User: The target is a winged helix-turn-helix transcriptional regulator from an Acidobacteriota bacterium, and the binder is a 65-residue minibinder. Here are the two sequences.

Target sequence: MRQHRLDELFKAVSDPTRLRLLNLLRLGSICVCELHAVLRISQPTASRHLAALRHAGLVEDCRSGNRIIYSLVASGTPQIEGLFELLDKCCPQDEVMREDLVRLKEAVRNGTCRLDPYPPGREYPDLENASLAEGTL

Starting binder sequence: MSKEESAIKFLERMIKFAEKLKNPENFLKSLRELMHMLLGDSEDLLKIVDKMIDEAEKKIKKKKQ

Computed backbone of the complex, before any changes:
Amino acid sequence: MRQHRLDELFKAVSDPTRLRLLNLLRLGSICVCELHAVLRISQPTASRHLAALRHAGLVEDCRSGNRIIYSLVASGTPQIEGLFELLDKCCPQDEVMREDLVRLKEAVRNGTCRLDPYPPGREYPDLENASLAEGTL
Amino acid sequence: MSKEESAIKFLERMIKFAEKLKNPENFLKSLRELMHMLLGDSEDLLKIVDKMIDEAEKKIKKKKQ
């Protein structure tokens, strides 16, 4: 029986940069090469934070050609799913994380970022409607 | 850092986050539920968690008045 280590989980989500990464990954799978650009941090720094999130069981990675694509874990424990639900309620309202989302949507619109939405039945990010930004028109 | 220290640090960060939200009461309710699910058999730590969240809820109610 597998258990998540609570001290590793709490440490992983207490870092502001790691929360910003999780916020972007709420919307879909994203390559590290684009995540670091959206957050305006170095790629080595983003890779270190993503490795910490992967070690804590919050994200997973997949190689696609020469790109490393990150996503939120698909079949998390109730604890991880509860954490993601909590982040859904707070991260879009944070000033810095709203700015991160604006930059992500701009990059997707102009073709400099590829965002692959999650399958139905896991979470329902409304990426096709872009409702997070369109609510203000 | 111990489990207790890590949990308290996370809770402090989330409470500060809640103070900036449009619906902080709903967020704090969800945070309490998550902490109880994560720490379910840690009665002494949960008393601390509940006290901290109760204090945050009182602070938010004062702002509404």

What is this target, and where does the binder sit?

Model: Proteins of this family typically bind DNA and control transcription. The modelled site lies mostly on target helices. One stretch, around L6, F10 and V13, joins a later one, around L83, L86 and C90, to make a greasy surface. Polar and charged target residues, including Q3, D7, K11, K89, Q93 and D94, add to the site.

The binder covers it with helix 1 and helix 2. Its F10 packs on the target's F10, V13 and L83, while its L34 and L38 add greasy contacts from helix 2. Its R13 side chain hydrogen-bonds to the backbone of target S14. Helix 3 makes no steady contact. The structures and the binding effects described here are all calculated estimates, and only experiments could confirm them.

User: Step 1 is K9S/L38E, one change in each contacting helix. How does it compare with the starting baseline?

Model: K9S/L38E is predicted to be damaging, so the baseline stays. Binder L38 packs on target L6, F10 and Q79, whereas K9 only grazes S14. The variant's pose is too uncertain to read new contacts. A likely reason is that E38 puts a negative charge where the baseline has a greasy side chain, though the K9S share is unknown.

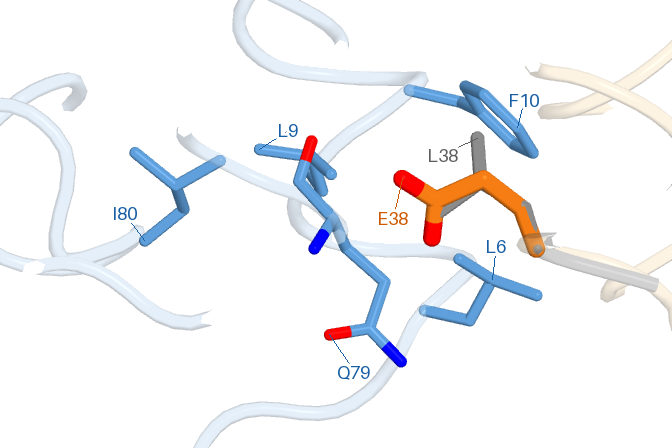
L38E in close-up, with the old binder side chain gray, the new one orange, and target residues including L6, F10 and Q79 blue. These views use one predicted model apiece and draw its polar contacts as dashes; the description keeps to bonds found in a majority of the models.

User: Step 2 puts a different charge at the same position: L34A/L38K, both in helix 2. Does that do better?

Model: L34A/L38K ranks far lower than the baseline, which is kept. Binder L34 packs on target G82, L83 and L86, and L38 again covers L6, F10 and Q79. With no dependable pose for the variant, the loss is best read from what the old side chains did. A34 is much smaller and K38 is charged, so both changes probably weaken greasy packing. The pair doesn't show which matters more.

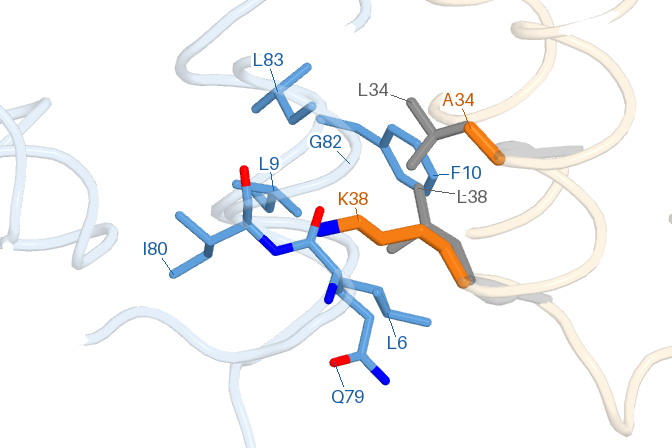
L34A/L38K laid onto the earlier design's pose, near target L6, F10, Q79, G82 and L83.

User: Step 3 is R13T/F27M. R13 is in helix 1 and F27 in helix 2. What happens?

Model: R13T/F27M underperforms in silico, and the baseline is unchanged. R13 packs on target S14 and P16 as well as hydrogen-bonding to the S14 backbone. F27 packs on L86 and C90. The new contacts can't be trusted. T13 is shorter than arginine and may not cover the same surface, but F27M could also contribute.

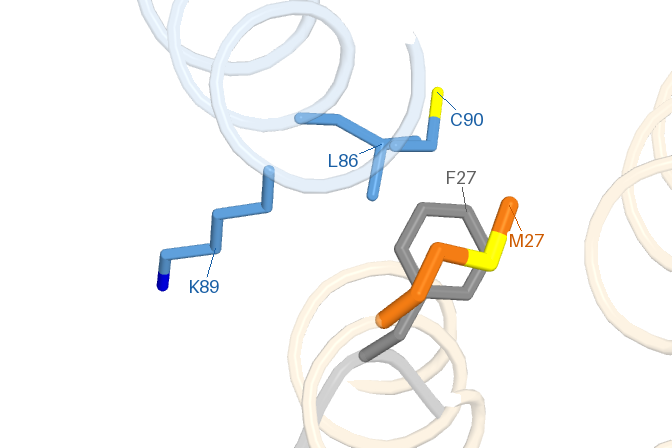
F27M in close-up beside target L86, K89 and C90.

User: Step 4 is K3M/F17I, two changes in helix 1. Is the swap to methionine and isoleucine useful?

Model: K3M/F17I is strongly favored by the calculation and becomes the new baseline. K3 packs on target L6 alone; M3 packs on L6, D7 and F10. At the other site, F17 touches C90, D94 and M97, while I17 keeps only C90. The wider contact of uncharged M3 with a greasy patch is a plausible source of the gain. Still, the two changes come together, so F17I can't be credited or dismissed.

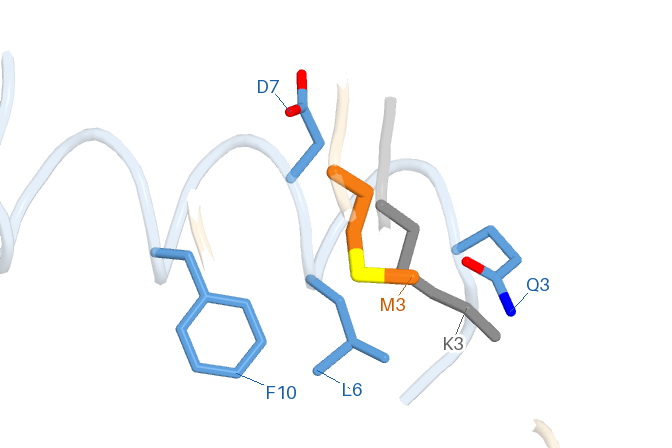
K3M in close-up, with target Q3, L6, D7 and F10.

User: Step 5 builds on that with S2N/R13I. S2 is in the loop before helix 1, and R13 is in the helix. How does it fare?

Model: S2N/R13I is more likely to bind, by the model, and is carried forward as the baseline. Residue 2 grazes target D7 before and after. R13 hydrogen-bonds to the S14 backbone and packs on P16 and L19; I13 gives up that bond and packs on S14. The listed contacts don't explain the gain. One possibility is that a greasy side chain suits the mixed surface here better than a charged one.

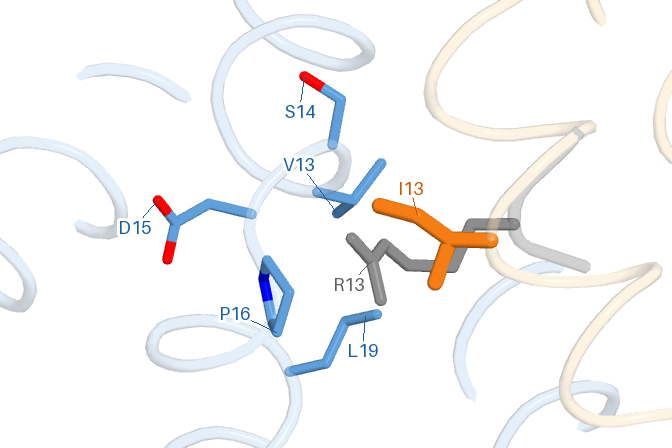
R13I in close-up, with target V13, S14, D15, P16 and L19.

User: Step 6 is M3K/S6V, both in helix 1. It returns position 3 to lysine and makes position 6 greasy. What does the model say?

Model: M3K/S6V is predicted to be highly damaging, so M3 and S6 stay in the baseline. M3 packs on target L6, D7 and F10, and its backbone hydrogen-bonds to D7. S6 packs on F10 and K11. The variant has no reliable pose. Losing the uncharged M3 side chain probably hurts, in line with step 4, but the effect of V6 isn't isolated.

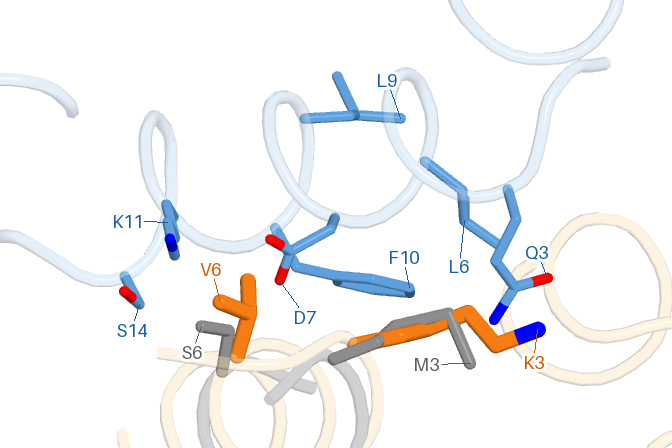
M3K/S6V laid onto the earlier design's pose, near target L6, D7, F10 and K11.

User: Step 7 is M1P/L21S. M1 is at the start of the chain, and L21 is in the loop between helices 1 and 2. Does the baseline move?

Model: No. M1P/L21S is far less likely to bind, by the model. P1 keeps the light touches on target D7 and K11 that M1 makes. L21 packs on C90 and Q93, but S21 reaches only Q93. Elsewhere, I13 gains D15 and F27 loses L86. The smaller, polar serine probably gives up useful greasy contact, although M1P may add to the damage.

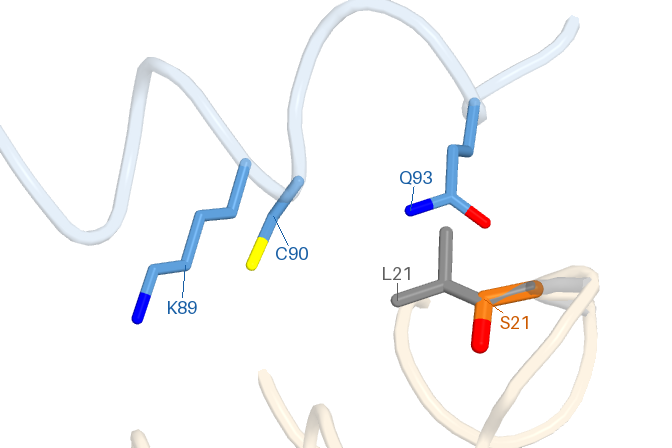
L21S in close-up, with target K89, C90 and Q93.

User: Step 8 is S6M/A7T, neighbors in helix 1. Is a larger residue at position 6 helpful?

Model: S6M/A7T ranks lower, and the baseline stays. M6 adds packing on target D7 while keeping F10 and K11, so extra contact alone doesn't bring a better ranking. A7 packs on F10, but T7 only brushes it. Threonine's added bulk and polarity may fit poorly beside that aromatic ring. The pairing leaves M6 unjudged.

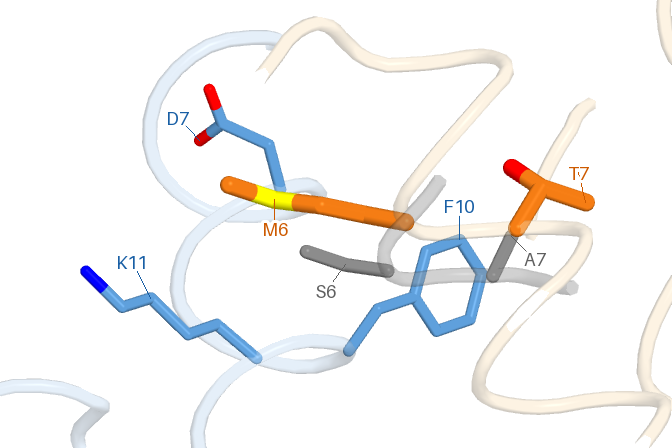
S6M/A7T in close-up, with target D7, F10 and K11.

User: Step 9 is F10Y/L31Q, with one change in helix 1 and one in helix 2. Tyrosine keeps the ring, so is it tolerated?

Model: Not in this pair: F10Y/L31Q is heavily disfavored by the calculation, and the baseline is retained. Binder F10 packs on target F10, V13, S14 and L83; L31 packs on L86. No trustworthy pose shows where the replacements go. Both changes add polarity to side chains that face greasy residues, which is a reasonable explanation for the loss. Neither is tested alone.

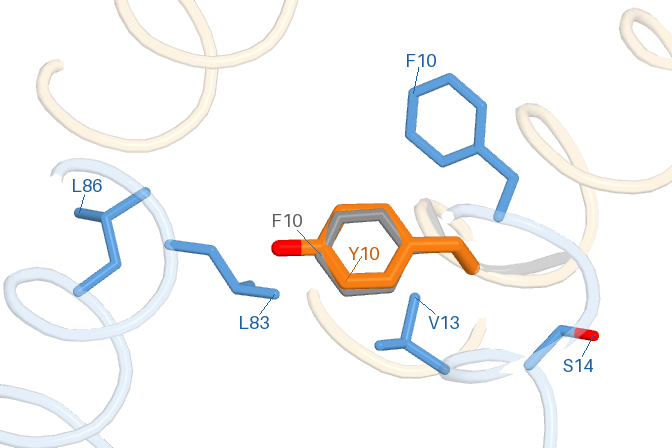
F10Y in close-up, with target F10, V13, S14, L83 and L86.

User: Step 10 is F27M/L38G, both in helix 2. What does the comparison show?

Model: F27M/L38G is predicted to be severely damaging, so nothing carries forward. M27 holds the contacts F27 makes with target L86, K89 and C90. L38 packs on L6, F10 and Q79, whereas G38 barely reaches L6 and F10. There are wider shifts too: M3 loses L6, and the K22 backbone loses its hydrogen bond to Q93. Glycine has no side chain to fill the space, so L38G is the likelier problem, though not a proven one.

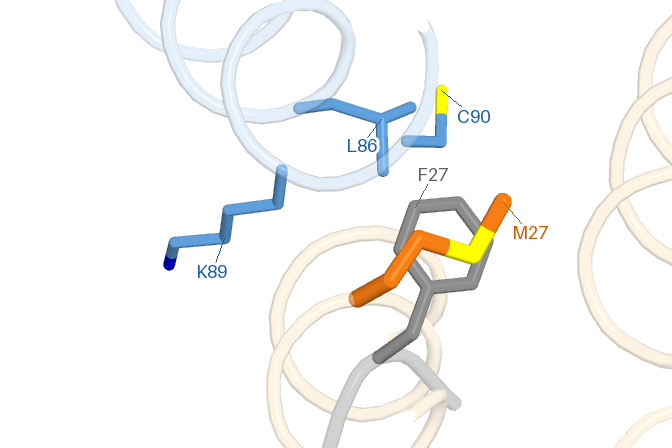
F27M in close-up, with target L86, K89 and C90.

User: Step 11 is M3L/F27M, one greasy swap in each contacting helix. Does it alter the ranking?

Model: M3L/F27M is predicted to be tolerated, ranking about level with the baseline, which is kept. L3 retains packing on target L6, D7 and F10, plus the backbone hydrogen bond to D7. M27 still covers L86 and C90 but loses K89. I17 also loses C90, and the K22 backbone loses Q93. Similar size and greasiness probably let the pair hold its rank.

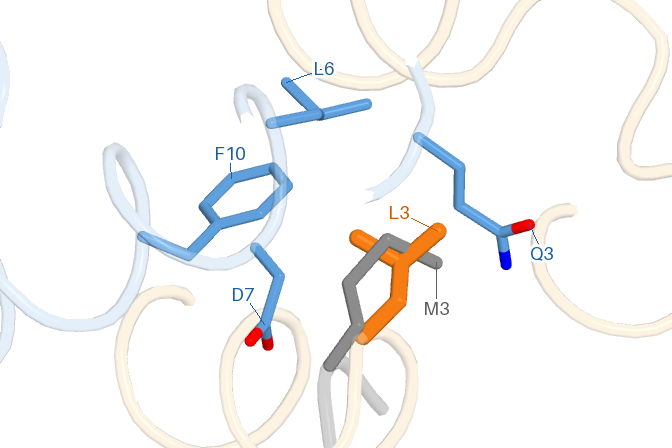
M3L in close-up, with target Q3, L6, D7 and F10.

User: Step 12 is F27L/K58E. Position 27 is in helix 2, and position 58 is in helix 3, away from the target. What is the outcome?

Model: F27L/K58E makes little difference in the calculation, and the baseline remains. L27 packs on target L86 and C90 without K89. Residue 58 has no steady target contact as lysine or glutamate. I13 gains D15 and M14 gains C90, while I17 loses C90 and the K22 backbone loses Q93. Leucine is still greasy, which may be enough at position 27 in this setting.

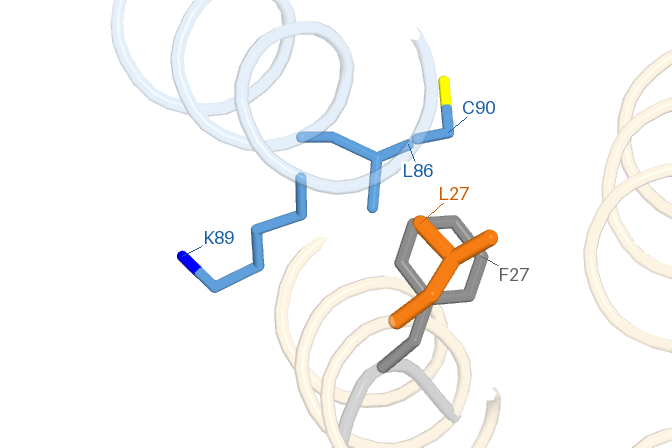
F27L in close-up, with target L86, K89 and C90.

User: Step 13 is K9N/L39Y, in helices 1 and 2. Could an aromatic ring at position 39 help?

Model: K9N/L39Y ranks far lower, so the baseline holds. Y39 packs on target L6 and F10, where L39 packs only on F10. Yet M3 loses both of those residues and S6 loses F10, while N9 only grazes S14. The larger tyrosine may crowd its neighbors out of the same patch. K9N may also contribute.

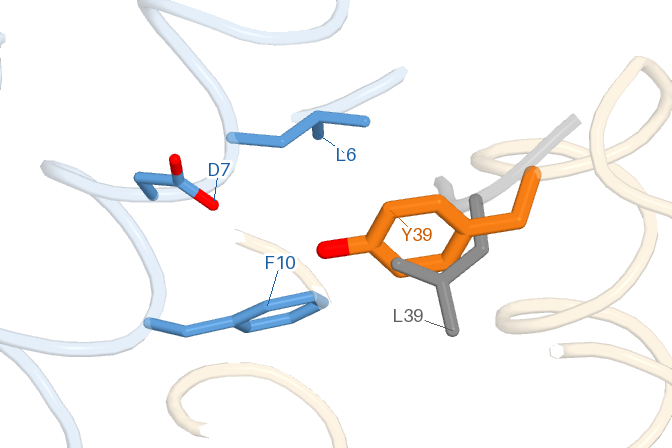
L39Y in close-up, with target L6, D7 and F10.

User: Step 14 is K22R/L38I. K22 is in the loop between the helices, and L38 is in helix 2. Is this gentler pair accepted?

Model: K22R/L38I performs on a par with the baseline in silico, and isn't carried forward. R22 keeps the backbone hydrogen bond to target Q93, which doesn't depend on the side chain. I38 still packs on F10 and Q79 but loses L6. Both changes preserve the general character of the side chain, a likely reason for the small effect.

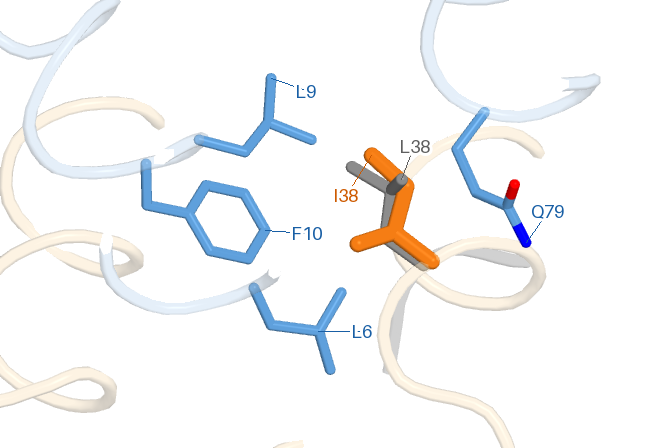
L38I in close-up, with target L6, L9, F10 and Q79.

User: Step 15 is L34K/L39M, both in helix 2. Can a charge work at position 34?

Model: L34K/L39M is less likely to bind, by the model, and the baseline stays. K34 forms a salt bridge with target E85 and packs on G82 and L86, but loses L83. M39 keeps F10, while M3 loses it. The new charge pairing probably doesn't repay the cost of placing lysine in a greasy area. L39M remains a possible contributor.

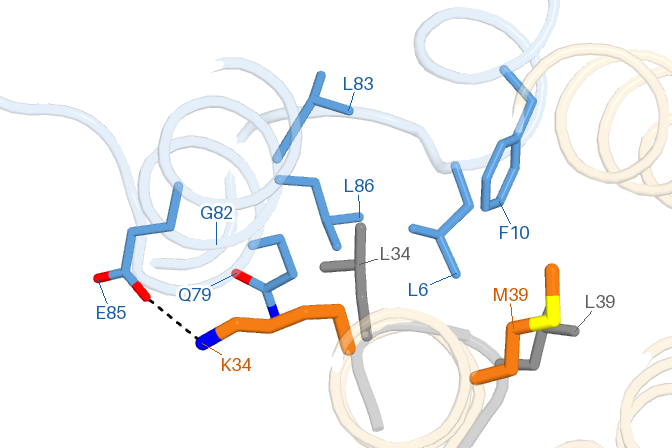
L34K/L39M in close-up, with target F10, G82, L83, E85 and L86.

User: Step 16 is F27A/L31R, again in helix 2. How does that pair rank?

Model: F27A/L31R is predicted to be strongly damaging, and the baseline is unchanged. F27 packs on target L86, K89 and C90, and L31 also packs on L86. The replacement pose is too unsure to interpret. A27 removes bulk and R31 brings charge, so a loss of greasy cover around L86 is the likely reason. The two effects can't be separated.

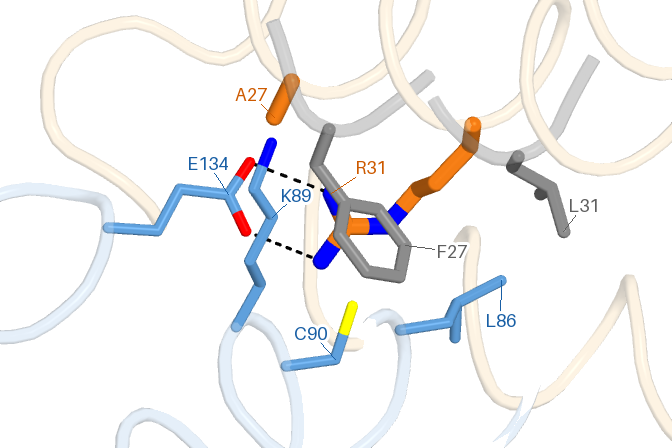
F27A/L31R in close-up, with target L86, K89, C90 and E134.

User: Step 17 is F10Y/F27L, which combines tyrosine in helix 1 with leucine in helix 2. Does F10Y fare better here?

Model: F10Y/F27L underperforms by a wide margin in silico, leaving the baseline in place. Y10 still packs on target F10, V13 and L83, but loses S14. L27 keeps L86 and C90 without K89. M3 also loses L6, L34 loses L86, and the K22 backbone loses Q93. Since F27L is tolerated in step 12, F10Y is the stronger suspect, perhaps because its added polar group suits this greasy spot poorly.

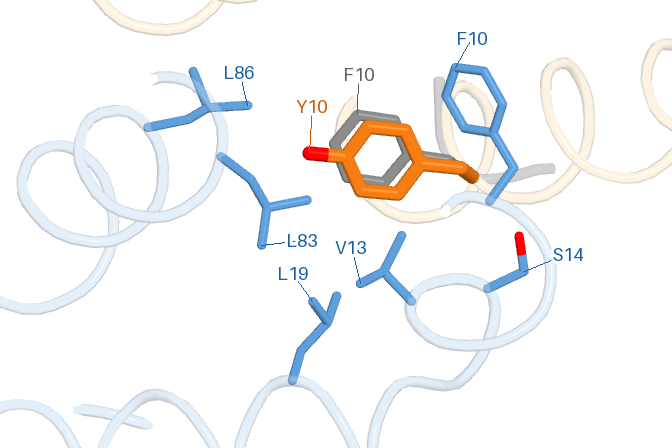
F10Y in close-up, with target F10, V13, S14, L83 and L86.

User: Step 18 is F27W/L39F, two aromatic replacements in helix 2. Does more ring surface pay off?

Model: F27W/L39F is strongly disfavored by the calculation, so the baseline is kept. F27 packs on target L86, K89 and C90, and L39 packs on F10. No clear pose emerges for W27 and F39. Both are bulkier than what they replace and may not fit, but the contacts can't show which one causes trouble.

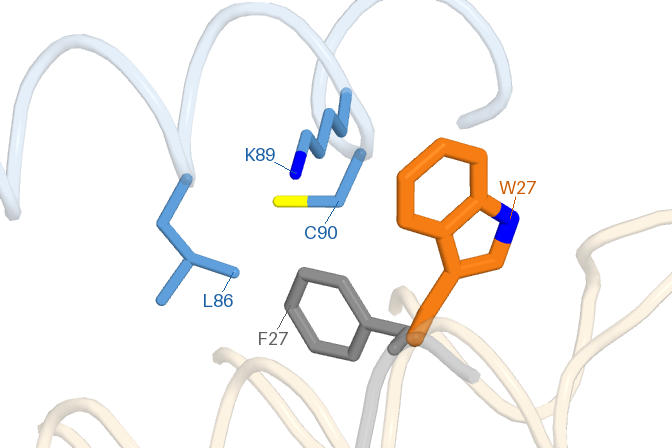
F27W in close-up, with target L86, K89 and C90.

User: Step 19 is S6D/S42H. Position 6 is in helix 1, and position 42 is in the loop after helix 2. What does the model predict?

Model: S6D/S42H is predicted to be advantageous and becomes the new baseline. D6 keeps packing on target F10 and K11, and its negative charge may suit positively charged K11. S42 has no steady target contact, whereas H42 hydrogen-bonds to Q3. I13 also gains L19. Either change could supply the improvement, since they are tested together.

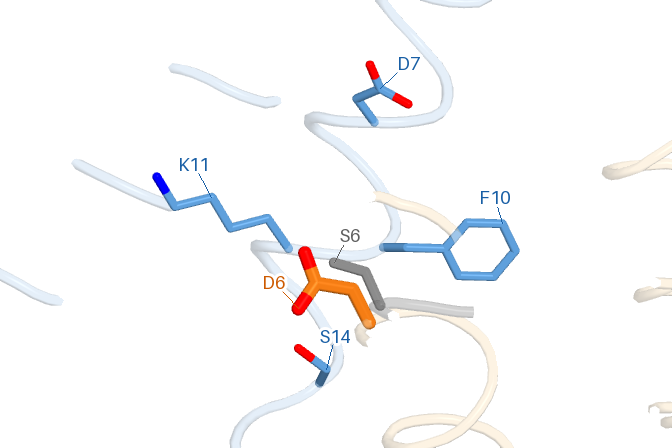
S6D in close-up, with target D7, F10, K11 and S14.

User: Which design is best overall, and what does this target want from a binder?

Model: The step 19 design is the overall best and ranks far above the start in the predictions. It carries S2N, K3M, S6D, R13I, F17I and S42H.

Final binder sequence: MNMEEDAIKFLEIMIKIAEKLKNPENFLKSLRELMHMLLGDHEDLLKIVDKMIDEAEKKIKKKKQ

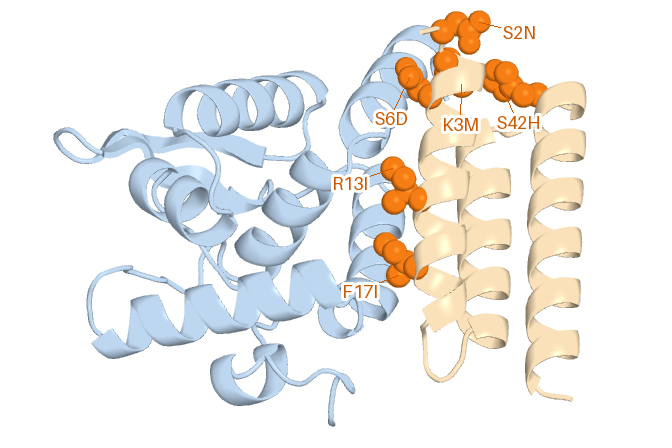
The whole final complex, with the target pale blue, the binder pale orange, and the side chains changed from the start shown as orange spheres.

The predictions favor a greasy core with selective polar contacts around it. In binder helix 1, F10 is best left as phenylalanine: both pairs containing F10Y fall far behind. Position 3 favors uncharged methionine, with leucine tolerated beside F27M, over target L6 and F10. Isoleucine at 13 and 17 belongs to the favored design, but each arrives with another change.

In helix 2, position 38 wants a bulky greasy side chain. Isoleucine is tolerated there, while the pairs with glutamate, lysine or glycine all lose. L34 and L31 also look worth keeping greasy, facing target L83 and L86. Position 27 accepts methionine or leucine in some pairs; the pairs bringing alanine or tryptophan do badly. L39 is safest unchanged, since every pair that alters it ranks lower. In the loop between the helices, L21 is a sensible greasy contact for target C90.

Polar groups need a suitable partner. D6 near target K11 and H42 with target Q3 are favored together, yet K34 ranks lower even with its salt bridge to E85. The predictions advise against placing charge in the greasy core, trimming its large side chains, or assuming that a bigger ring or an extra contact must help.